# Recognition of a FeoA-like protein by an antibody Fv

The starting design is an antibody Fv set against the strands and helices of a FeoA-like domain-containing protein from Methanosarcinaceae. All structures and binding effects described here come from structure prediction, not laboratory measurement.

Target: MIAENSHLSLNPSLKTTTLSSMEPKKAGKISHLETKNTGILQKLIAMGILPGMPVTLLRRSPSYLFEVDQTRYAVDREIANHIYVSY

Starting design: VH: EVQLVQSGAEVKKPGASVKVSCKASGYIFDVDTFHWVRQAPGQGLEWIGGIYFVTGNTFYRRKFQGRVTMTADTSTSTVYMELSSLRSEDTAVYYCARGEYDDDELKEYWGQGTLVTVSS VL: DVQVTQSPSSLSASVGDRVTITCRSSQSLNDEYLFNGLSWYLHKPGKAPQLLIYEVSNRASGVPDRFSGSGSGTDFTLTISSLQPEDFATYYCQQSKKSPTTFGQGTKVEIK

Predicted complex (target, then binder):
Amino acid sequence: MIAENSHLSLNPSLKTTTLSSMEPKKAGKISHLETKNTGILQKLIAMGILPGMPVTLLRRSPSYLFEVDQTRYAVDREIANHIYVSY
Amino acid sequence: EVQLVQSGAEVKKPGASVKVSCKASGYIFDVDTFHWVRQAPGQGLEWIGGIYFVTGNTFYRRKFQGRVTMTADTSTSTVYMELSSLRSEDTAVYYCARGEYDDDELKEYWGQGTLVTVSS
Amino acid sequence: DVQVTQSPSSLSASVGDRVTITCRSSQSLNDEYLFNGLSWYLHKPGKAPQLLIYEVSNRASGVPDRFSGSGSGTDFTLTISSLQPEDFATYYCQQSKKSPTTFGQGTKVEIK
């Protein structure tokens, strides 16, 4: 099931932050995606960046390099700010 | 300067296990990742898996899942790879490699290699 | 798993020659948000592999200017502009976009 603003949390007592503020190399999970831009939302969903998926931030510079379920992505800060993670 | 020094060559029988060590000298960042790569005779390089040094979290190629265990000892700056249920096709030179701090895929530092021979 | 295939498997060349090695991925390695993790290594018998190029076109520290990388999508190239005696070795490409990371089968560059 895909939702524009997913509210599903694997553990609501965990800290939730944007991917851009995530500590590198810590294991986390995608909490939800939040953006009013439906094009960005649809792109992220189509690429498999979904609530509940495991995520690790690998570096912040020169771009945000992160891995979701065995696939690596590189995005700018604006995109990273739409992805919320818990850990 | 970072150097990776691996344990010496091993000769094993089929069905046994081998544990190869890789000791890092120099500074280790808390986000460093160590990888294990092997080369069988006449073959190319094959990635086995990796370990995030400080957290101990591992990720293995599916082919080795269930037979490989990687561990890290932060107090001695050493990572280990143990491969069990050895077969003749596991005969290879095994390398450890380390990426620099902000670039996990960049394997700039490599150990000297450890020859593991599996023969009856 | 993403496969990467090198061409040629081997070649013979003389000092001073321009050498080109290609690496083809079974899946595109770049898209708007995807990491373009394509690297090149040099490997000589009895020695550890040496990183030459990372992220398609960036030379690793200490790697001479004669080594360059290029490419996009599924097709990538390592070029040695003027082959030197120390460059006779086996070269490997590696993709790191998808786990598991995978190496090409290697290209052996031999003295003619």
């Amino acid at each position: 099931m895909i939702a524009e603003n997913s509210h599903l949390s694997l553990n609501p007592s965990l800290k939730t932050t944007t991917l851009s503020s995530m500590e590198p190399k810590k294991a986390g999970k995608i909490s939800h995606l939040e953006t009013k831009n439906t094009g960005i939302l649809q792109k992220l969903i189509a690429m498999g960046i979904l609530p509940g998926m495991p995520v690790t931030l690998l570096r912040r510079s020169p771009s945000y390099l992160f891995e979701v379920d065995q696939t690596r992505y590189a995005v700018d800060r604006e995109i990273a700010n739409h992805i919320y993670v818990s850990y | 300067e970072v150097q990776l020094v691996q344990s010496g060559a091993e000769v094993k029988k089929p069905g046994a296990s081998v544990k190869v060590s890789c000791k890092a000298s120099g500074y280790i960042f808390d986000v460093d990742t160590f990888h294990w790569v092997r080369q069988a005779p006449g073959q190319g390089l094959e990635w086995i898996g990796g370990i995030y040094f400080v957290t101990g979290n591992t990720f293995y190629r599916r082919k080795f899942q269930g037979r490989v265990t990687m561990t890290a000892d932060t107090s001695t700056s050493t990572v280990y790879m143990e491969l069990s249920s050895l077969r003749s096709e596991d005969t290879a030179v095994y390398y450890c490699a380390r990426g620099e701090y902000d670039d996990d895929e960049l394997k700039e530092y490599w150990g000297q290699g450890t020859l593991v021979t599996v023969s009856s | 798993d993403v496969q990467v295939t090198q061409s040629p498997s081997s070649l013979s060349a003389s000092v001073g020659d321009r050498v080109t090695i290609t690496c083809r991925s079974s899946q595109s390695l770049n898209d708007e948000y995807l990491f373009n993790g394509l690297s090149w290594y040099l490997h000589k018998p009895g020695k550890a592999p040496q990183l030459l190029i990372y992220e398609v076109s960036n030379r690793a520290s200490g790697v001479p200017d004669r080594f360059s990388g290029s490419g996009s999508g599924t097709d990538f190239t390592l070029t040695i502009s003027s082959l030197q005696p120390e460059d006779f070795a086996t070269y490997y490409c590696q993709q790191s976009k998808k786990s598991p990371t995978t190496f090409g089968q290697g290209t052996k560059v031999e003295i003619k």

Numbering runs sequentially along each chain. In CDR-L1, light-chain Y33 rests against target K43, L44, M47, V75 and I79, with L34 and F35 extending the contact. The CDR-L3 backbone hydrogen-bonds to target Q70 and R72. Light-chain D31 and E55 form salt bridges with target K43 and R59, respectively, while the heavy chain gathers around target K25.

## Heavy-chain D102E + D103I

The model suggests that D102E + D103I leaves affinity about where it was. Both CDR-H3 aspartates only graze target R59. The longer glutamate makes fuller contact and the isoleucine stays peripheral, while light-chain K98 loses its hydrogen bond to target T71. The starting design remains the working design.

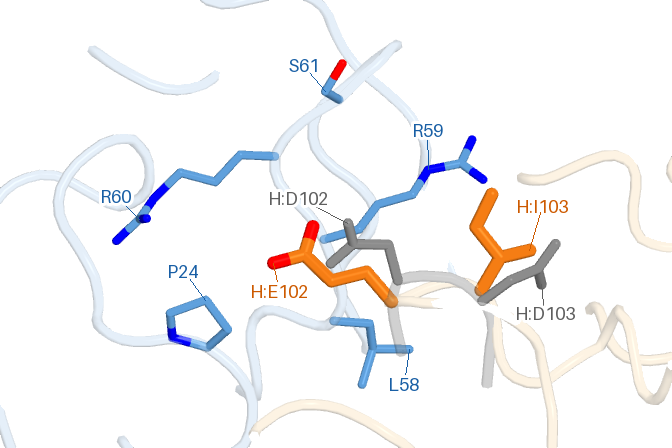
Heavy-chain D102E + D103I near target R59, R60 and S61, with old side chains gray, new ones orange and target residues blue. Only one of the repeated predictions is pictured each time, with dashes for its possible hydrogen bonds; some don't hold up in repeat predictions, and the text doesn't count them.

## Light-chain E55Y + S99H

The E55Y + S99H variant is predicted to bind far worse and is dropped. Tyrosine cannot reproduce the salt bridge to target R59, and histidine adds bulk where serine meets target Q70. The variant cannot be placed reliably, and either edit could be responsible.

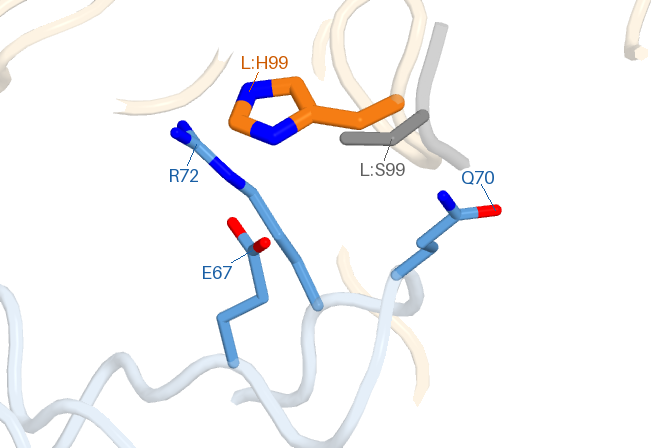
Light-chain S99H near target E67, Q70 and R72.

## Heavy-chain D102S + light-chain Y33R

If D102S + Y33R is introduced, the computed verdict is impaired binding. No dependable pose emerges. Heavy-chain D102 is marginal to the interface, so the likelier cause is putting a positive charge in place of a ring that lies among nonpolar side chains and beside target K43.

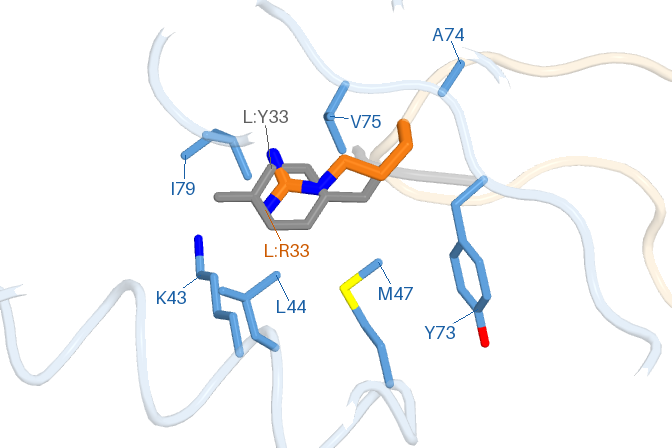
Light-chain Y33R among target K43, L44, M47, V75 and I79.

## Heavy-chain N57D + light-chain E55V

Once N57D + E55V is made, the predicted interaction is severely undermined. The binding geometry becomes uncertain. Heavy-chain N57 only brushes target A27, whereas light-chain E55 pairs with target R59. Two large losses involving E55 suggest that its charge matters, although neither trial isolates it.

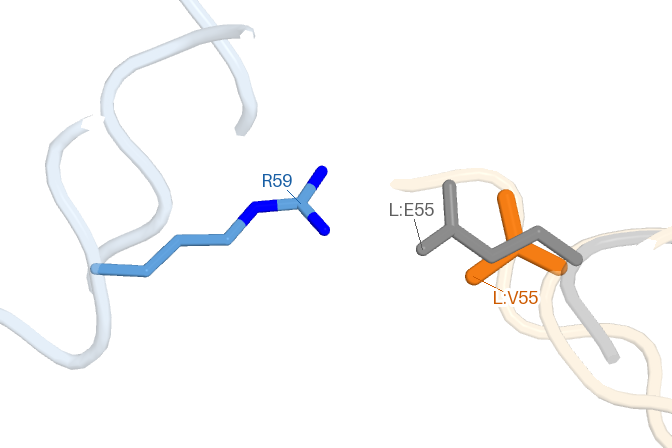
Light-chain E55V beside target R59.

## Heavy-chain Y52F

Relative to the working design, Y52F seems to leave modelled complex formation unaffected. Without its hydroxyl, this CDR-H2 ring still meets target K25 and also reaches T56 and L58. The hydroxyl appears dispensable in this pose, but the added contact brings no advantage, and tyrosine stays.

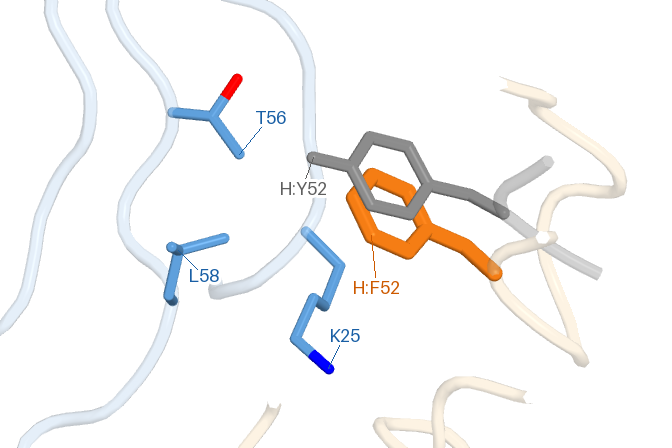
Heavy-chain Y52F near target K25, T56 and L58.

## Light-chain F35G

As far as predicted binding goes, F35G is highly detrimental. The phenylalanine lies across target strand residues L65, R72, Y73 and A74, and its backbone bonds to that of R72. The glycine variant has no reliable placement, plausibly because it loses the ring's surface and loosens the loop.

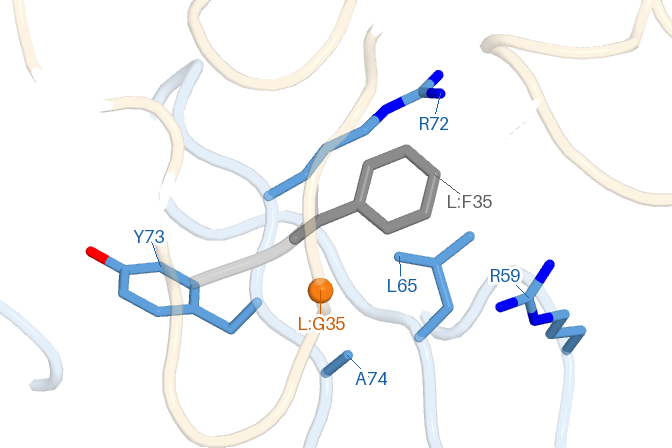
Light-chain F35G, laid onto the earlier design's pose, near target L65, R72, Y73 and A74.

## Light-chain T101Y

The model suggests that T101Y leaves affinity far higher than before. Threonine at this CDR-L3 position makes no consistent contact, but tyrosine lies against target R72 and hydrogen-bonds to the backbone of Q70. A long ring with a polar tip seems suited to spanning this gap.

The pose also shifts. Target K25 gives up its hydrogen bond with heavy-chain V31, its contact with Y52 and its salt bridge with D104, and meets heavy-chain F29. Heavy-chain V31 now reaches target K26 and T56, so the benefit may extend beyond the new ring. T101Y enters the working design.

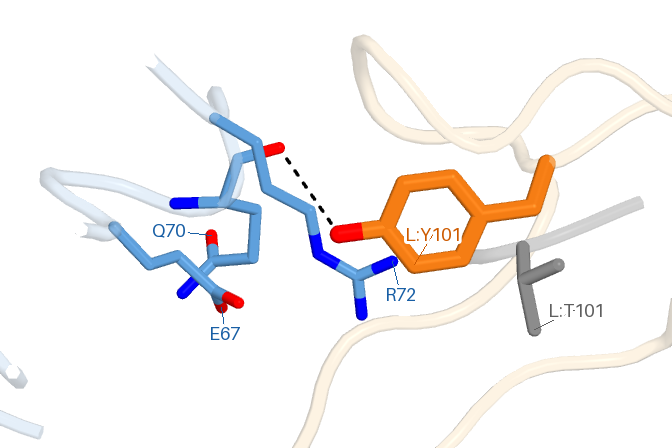
Light-chain T101Y near target E67, Q70 and R72.

## Heavy-chain V31L

The V31L variant is expected to bind worse and is set aside. Valine in CDR-H1 fits against target K25, K26, T56 and L58, and leucine trades the L58 contact for A27. Both are hydrophobic, so the longer shape probably fits less well.

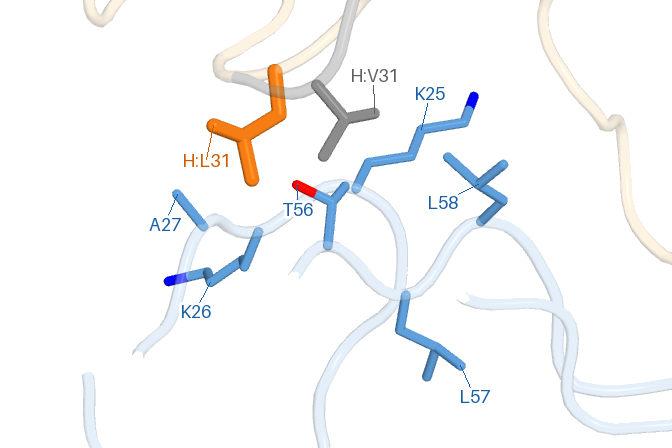
Heavy-chain V31L near target K25, K26, A27, T56 and L58.

## Heavy-chain F59W

If F59W is introduced, the prediction is weaker binding. Either ring in CDR-H2 contacts target Q70. With tryptophan, however, light-chain S96 loses its hydrogen bonds to target R72, and light-chain Y101 loses its bond to the Q70 backbone. The larger ring may disturb the seating of CDR-L3.

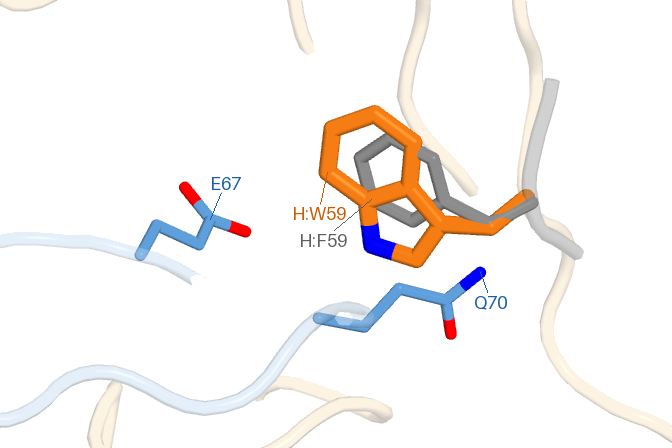
Heavy-chain F59W beside target E67 and Q70.

## Light-chain F35P + K97S

Once F35P + K97S is made, the modelled interaction is weakened. Serine preserves the backbone bond from position 97 to target R72. Proline still touches target L65, R72 and Y73, but loses A74 and the backbone bond from position 35 to R72. Light-chain S96 loses its backbone bond to that arginine too. Proline, rigid and lacking an amide hydrogen, is the likelier cause, though the edits are not separated.

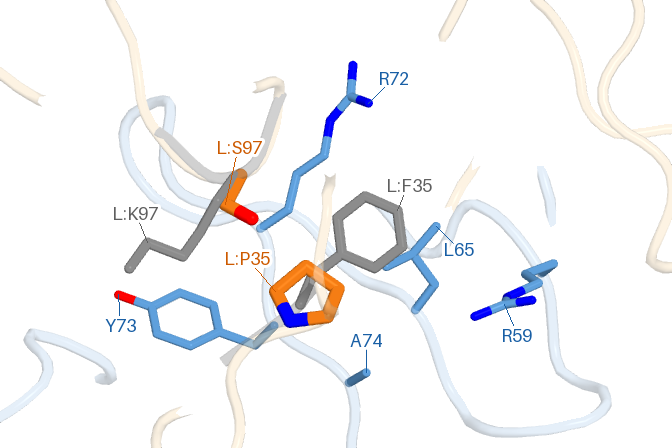
Light-chain F35P + K97S near target L65, R72, Y73 and A74.

## Heavy-chain N57M + light-chain E32F

Compared with the working design, N57M + E32F seems to make little difference to predicted complex formation. Methionine just reaches target Q70, where asparagine has no lasting contact, and phenylalanine gives up the glutamate's contact with target K43. Light-chain Y33 loses target L44 and its bond to A74, while light-chain L34 exchanges target M47 for S63 and A74. These changes may offset one another, and neither edit is kept.

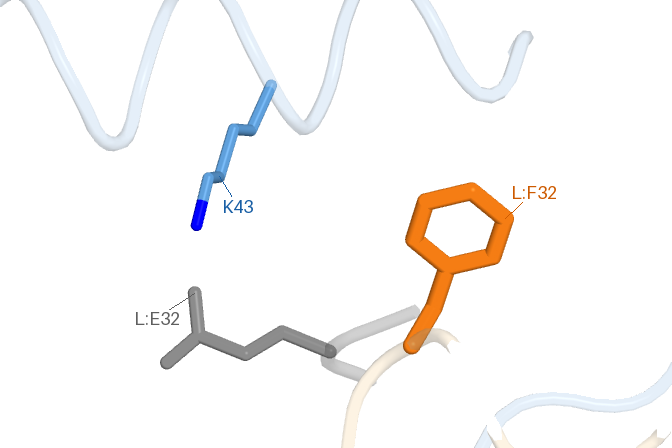
Light-chain E32F near target K43.

## Heavy-chain V31S + D103Y

For computed binding, V31S + D103Y is beneficial. Serine touches less of the target than valine, but its backbone bonds to that of target K25, as does the backbone of neighboring D30. Heavy-chain Y52 gains contact with target E67, while light-chain Y101 loses contact with target R72. Tyrosine 103, like the aspartate, only skims target R59 and S61. The contacts point toward better backbone pairing in CDR-H1, but neither edit can be credited alone. Both are carried forward.

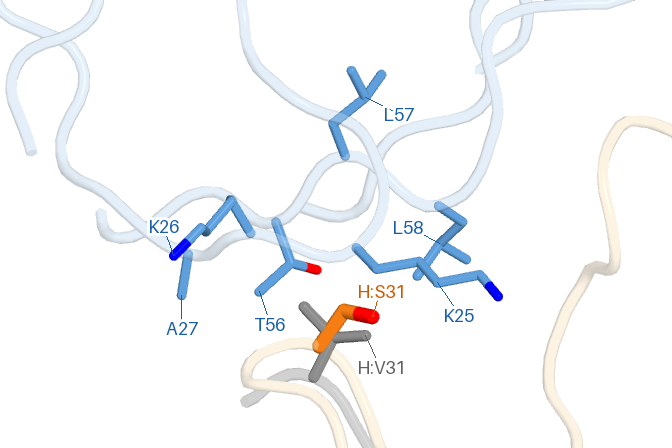
Heavy-chain V31S near target K25, K26, A27 and T56.

## Light-chain K97V

The model suggests that K97V leaves affinity essentially unchanged. The backbone bond to target R72 survives, so it evidently does not require lysine. Light-chain Y101 regains target R72 and light-chain D31 pairs with target K43, while heavy-chain D30 and light-chain E32 lose contact with target A27 and K43, respectively. The edit is not retained.

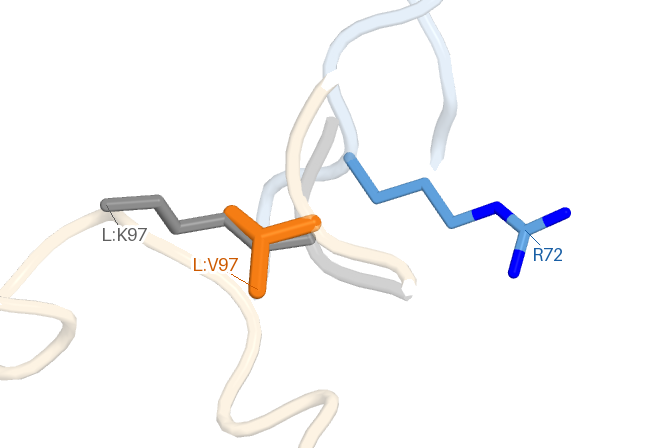
Light-chain K97V beside target R72.

## Light-chain K97Q

The K97Q variant is predicted to bind better and becomes the working design. Glutamine keeps the backbone bond to target R72, and light-chain Y101 again lies against that arginine. Removing a positive charge near R72 might help, but valine also removes it and restores the same contact without benefit. The contacts do not fully explain glutamine's advantage.

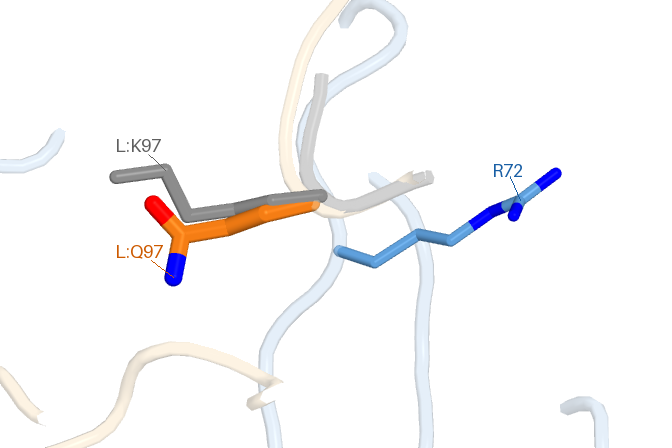
Light-chain K97Q beside target R72.

## Heavy-chain F59L

If F59L is introduced, the expected result is no real change in binding. Leucine maintains the contact with target Q70, although light-chain S96 loses its side-chain hydrogen bond to target R72. The position seems to tolerate a smaller hydrophobic group more readily than a larger one. Phenylalanine stays.

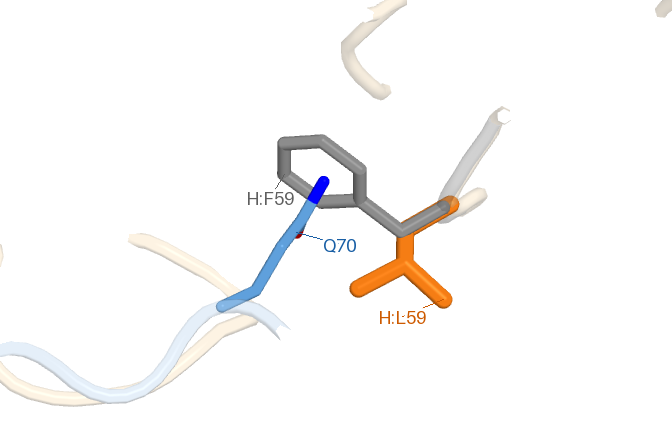
Heavy-chain F59L beside target Q70.

## Heavy-chain F29I

Once F29I is made, the predicted interaction is preserved at about its previous strength. Isoleucine takes over the ring's contact with target K25, suggesting that aromaticity is unnecessary here. Hydrogen bonds from heavy-chain D30 to target K25 and from light-chain Y101 to target E67 disappear without evident cost. The working design is unchanged.

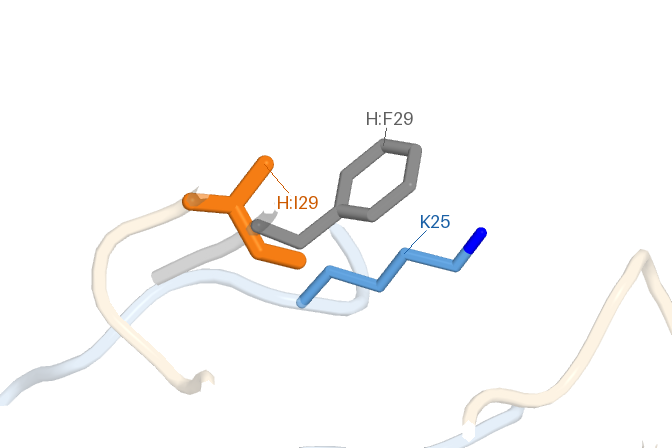
Heavy-chain F29I beside target K25.

## Heavy-chain Y101R

Relative to the working design, heavy-chain Y101R seems to disfavor complex formation in the model. This CDR-H3 tyrosine rests on target R59 and L65 and bonds through its backbone to K25. Arginine retains only R59, bringing like charges together. The pose shifts, and heavy-chain F29 and D30 lose their hold on target K25. Repulsion is a plausible cause, and new contacts elsewhere apparently do not compensate.

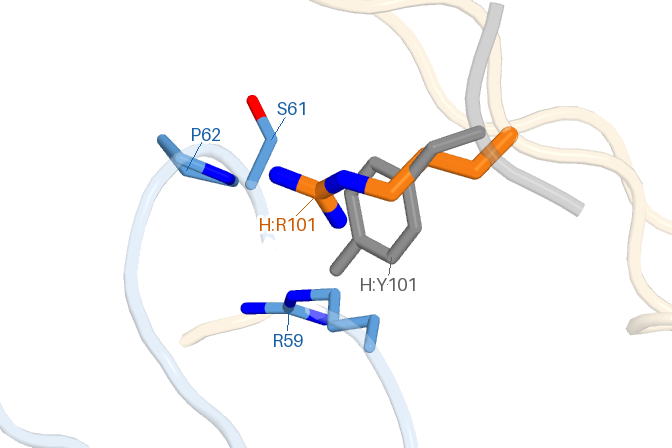
Heavy-chain Y101R near target R59, S61 and P62, with the old binder laid onto the new pose.

## The final design

The best design of the series combines heavy-chain V31S + D103Y with light-chain K97Q + T101Y. It is predicted to bind far better than the starting design, and its interface is modelled with confidence.

Final design: VH: EVQLVQSGAEVKKPGASVKVSCKASGYIFDSDTFHWVRQAPGQGLEWIGGIYFVTGNTFYRRKFQGRVTMTADTSTSTVYMELSSLRSEDTAVYYCARGEYDYDELKEYWGQGTLVTVSS VL: DVQVTQSPSSLSASVGDRVTITCRSSQSLNDEYLFNGLSWYLHKPGKAPQLLIYEVSNRASGVPDRFSGSGSGTDFTLTISSLQPEDFATYYCQQSQKSPYTFGQGTKVEIK

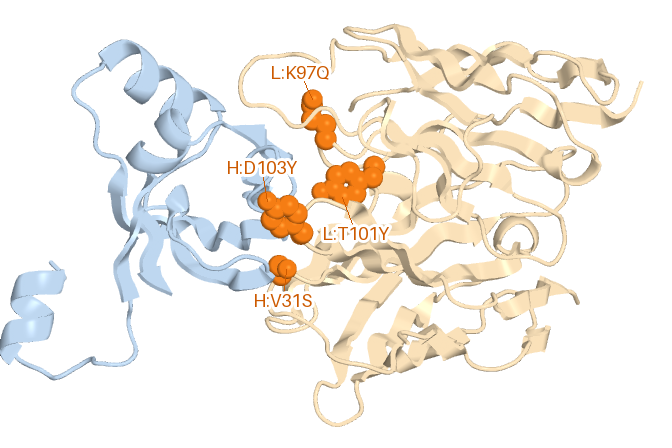
The final complex, with the target pale blue, the binder pale orange and side chains that differ from the start as orange spheres.

## What the target wants from a binder

The predictions favor aromatic side chains at light-chain 33 and 35, covering the target's nonpolar helical patch and adjoining strands. They favor tyrosine at light-chain 101, reaching target E67, Q70 and R72, and probably an acid at light-chain 55, facing target R59. CDR-L3 should keep its backbone bonds to target Q70 and R72, with glutamine preferred at light-chain 97.

On the heavy chain, they favor serine 31 together with tyrosine 103, with the CDR-H1 backbone paired to target K25. Phenylalanine or a branched aliphatic residue serves at heavy-chain 29 and 59, and tyrosine suits heavy-chain 101.

They disfavor glycine at light-chain 35, leucine at heavy-chain 31, tryptophan at heavy-chain 59 and arginine at heavy-chain 101. On the weaker evidence of paired edits, proline at light-chain 35, arginine at light-chain 33 and loss of the charge at light-chain 55 are also best avoided.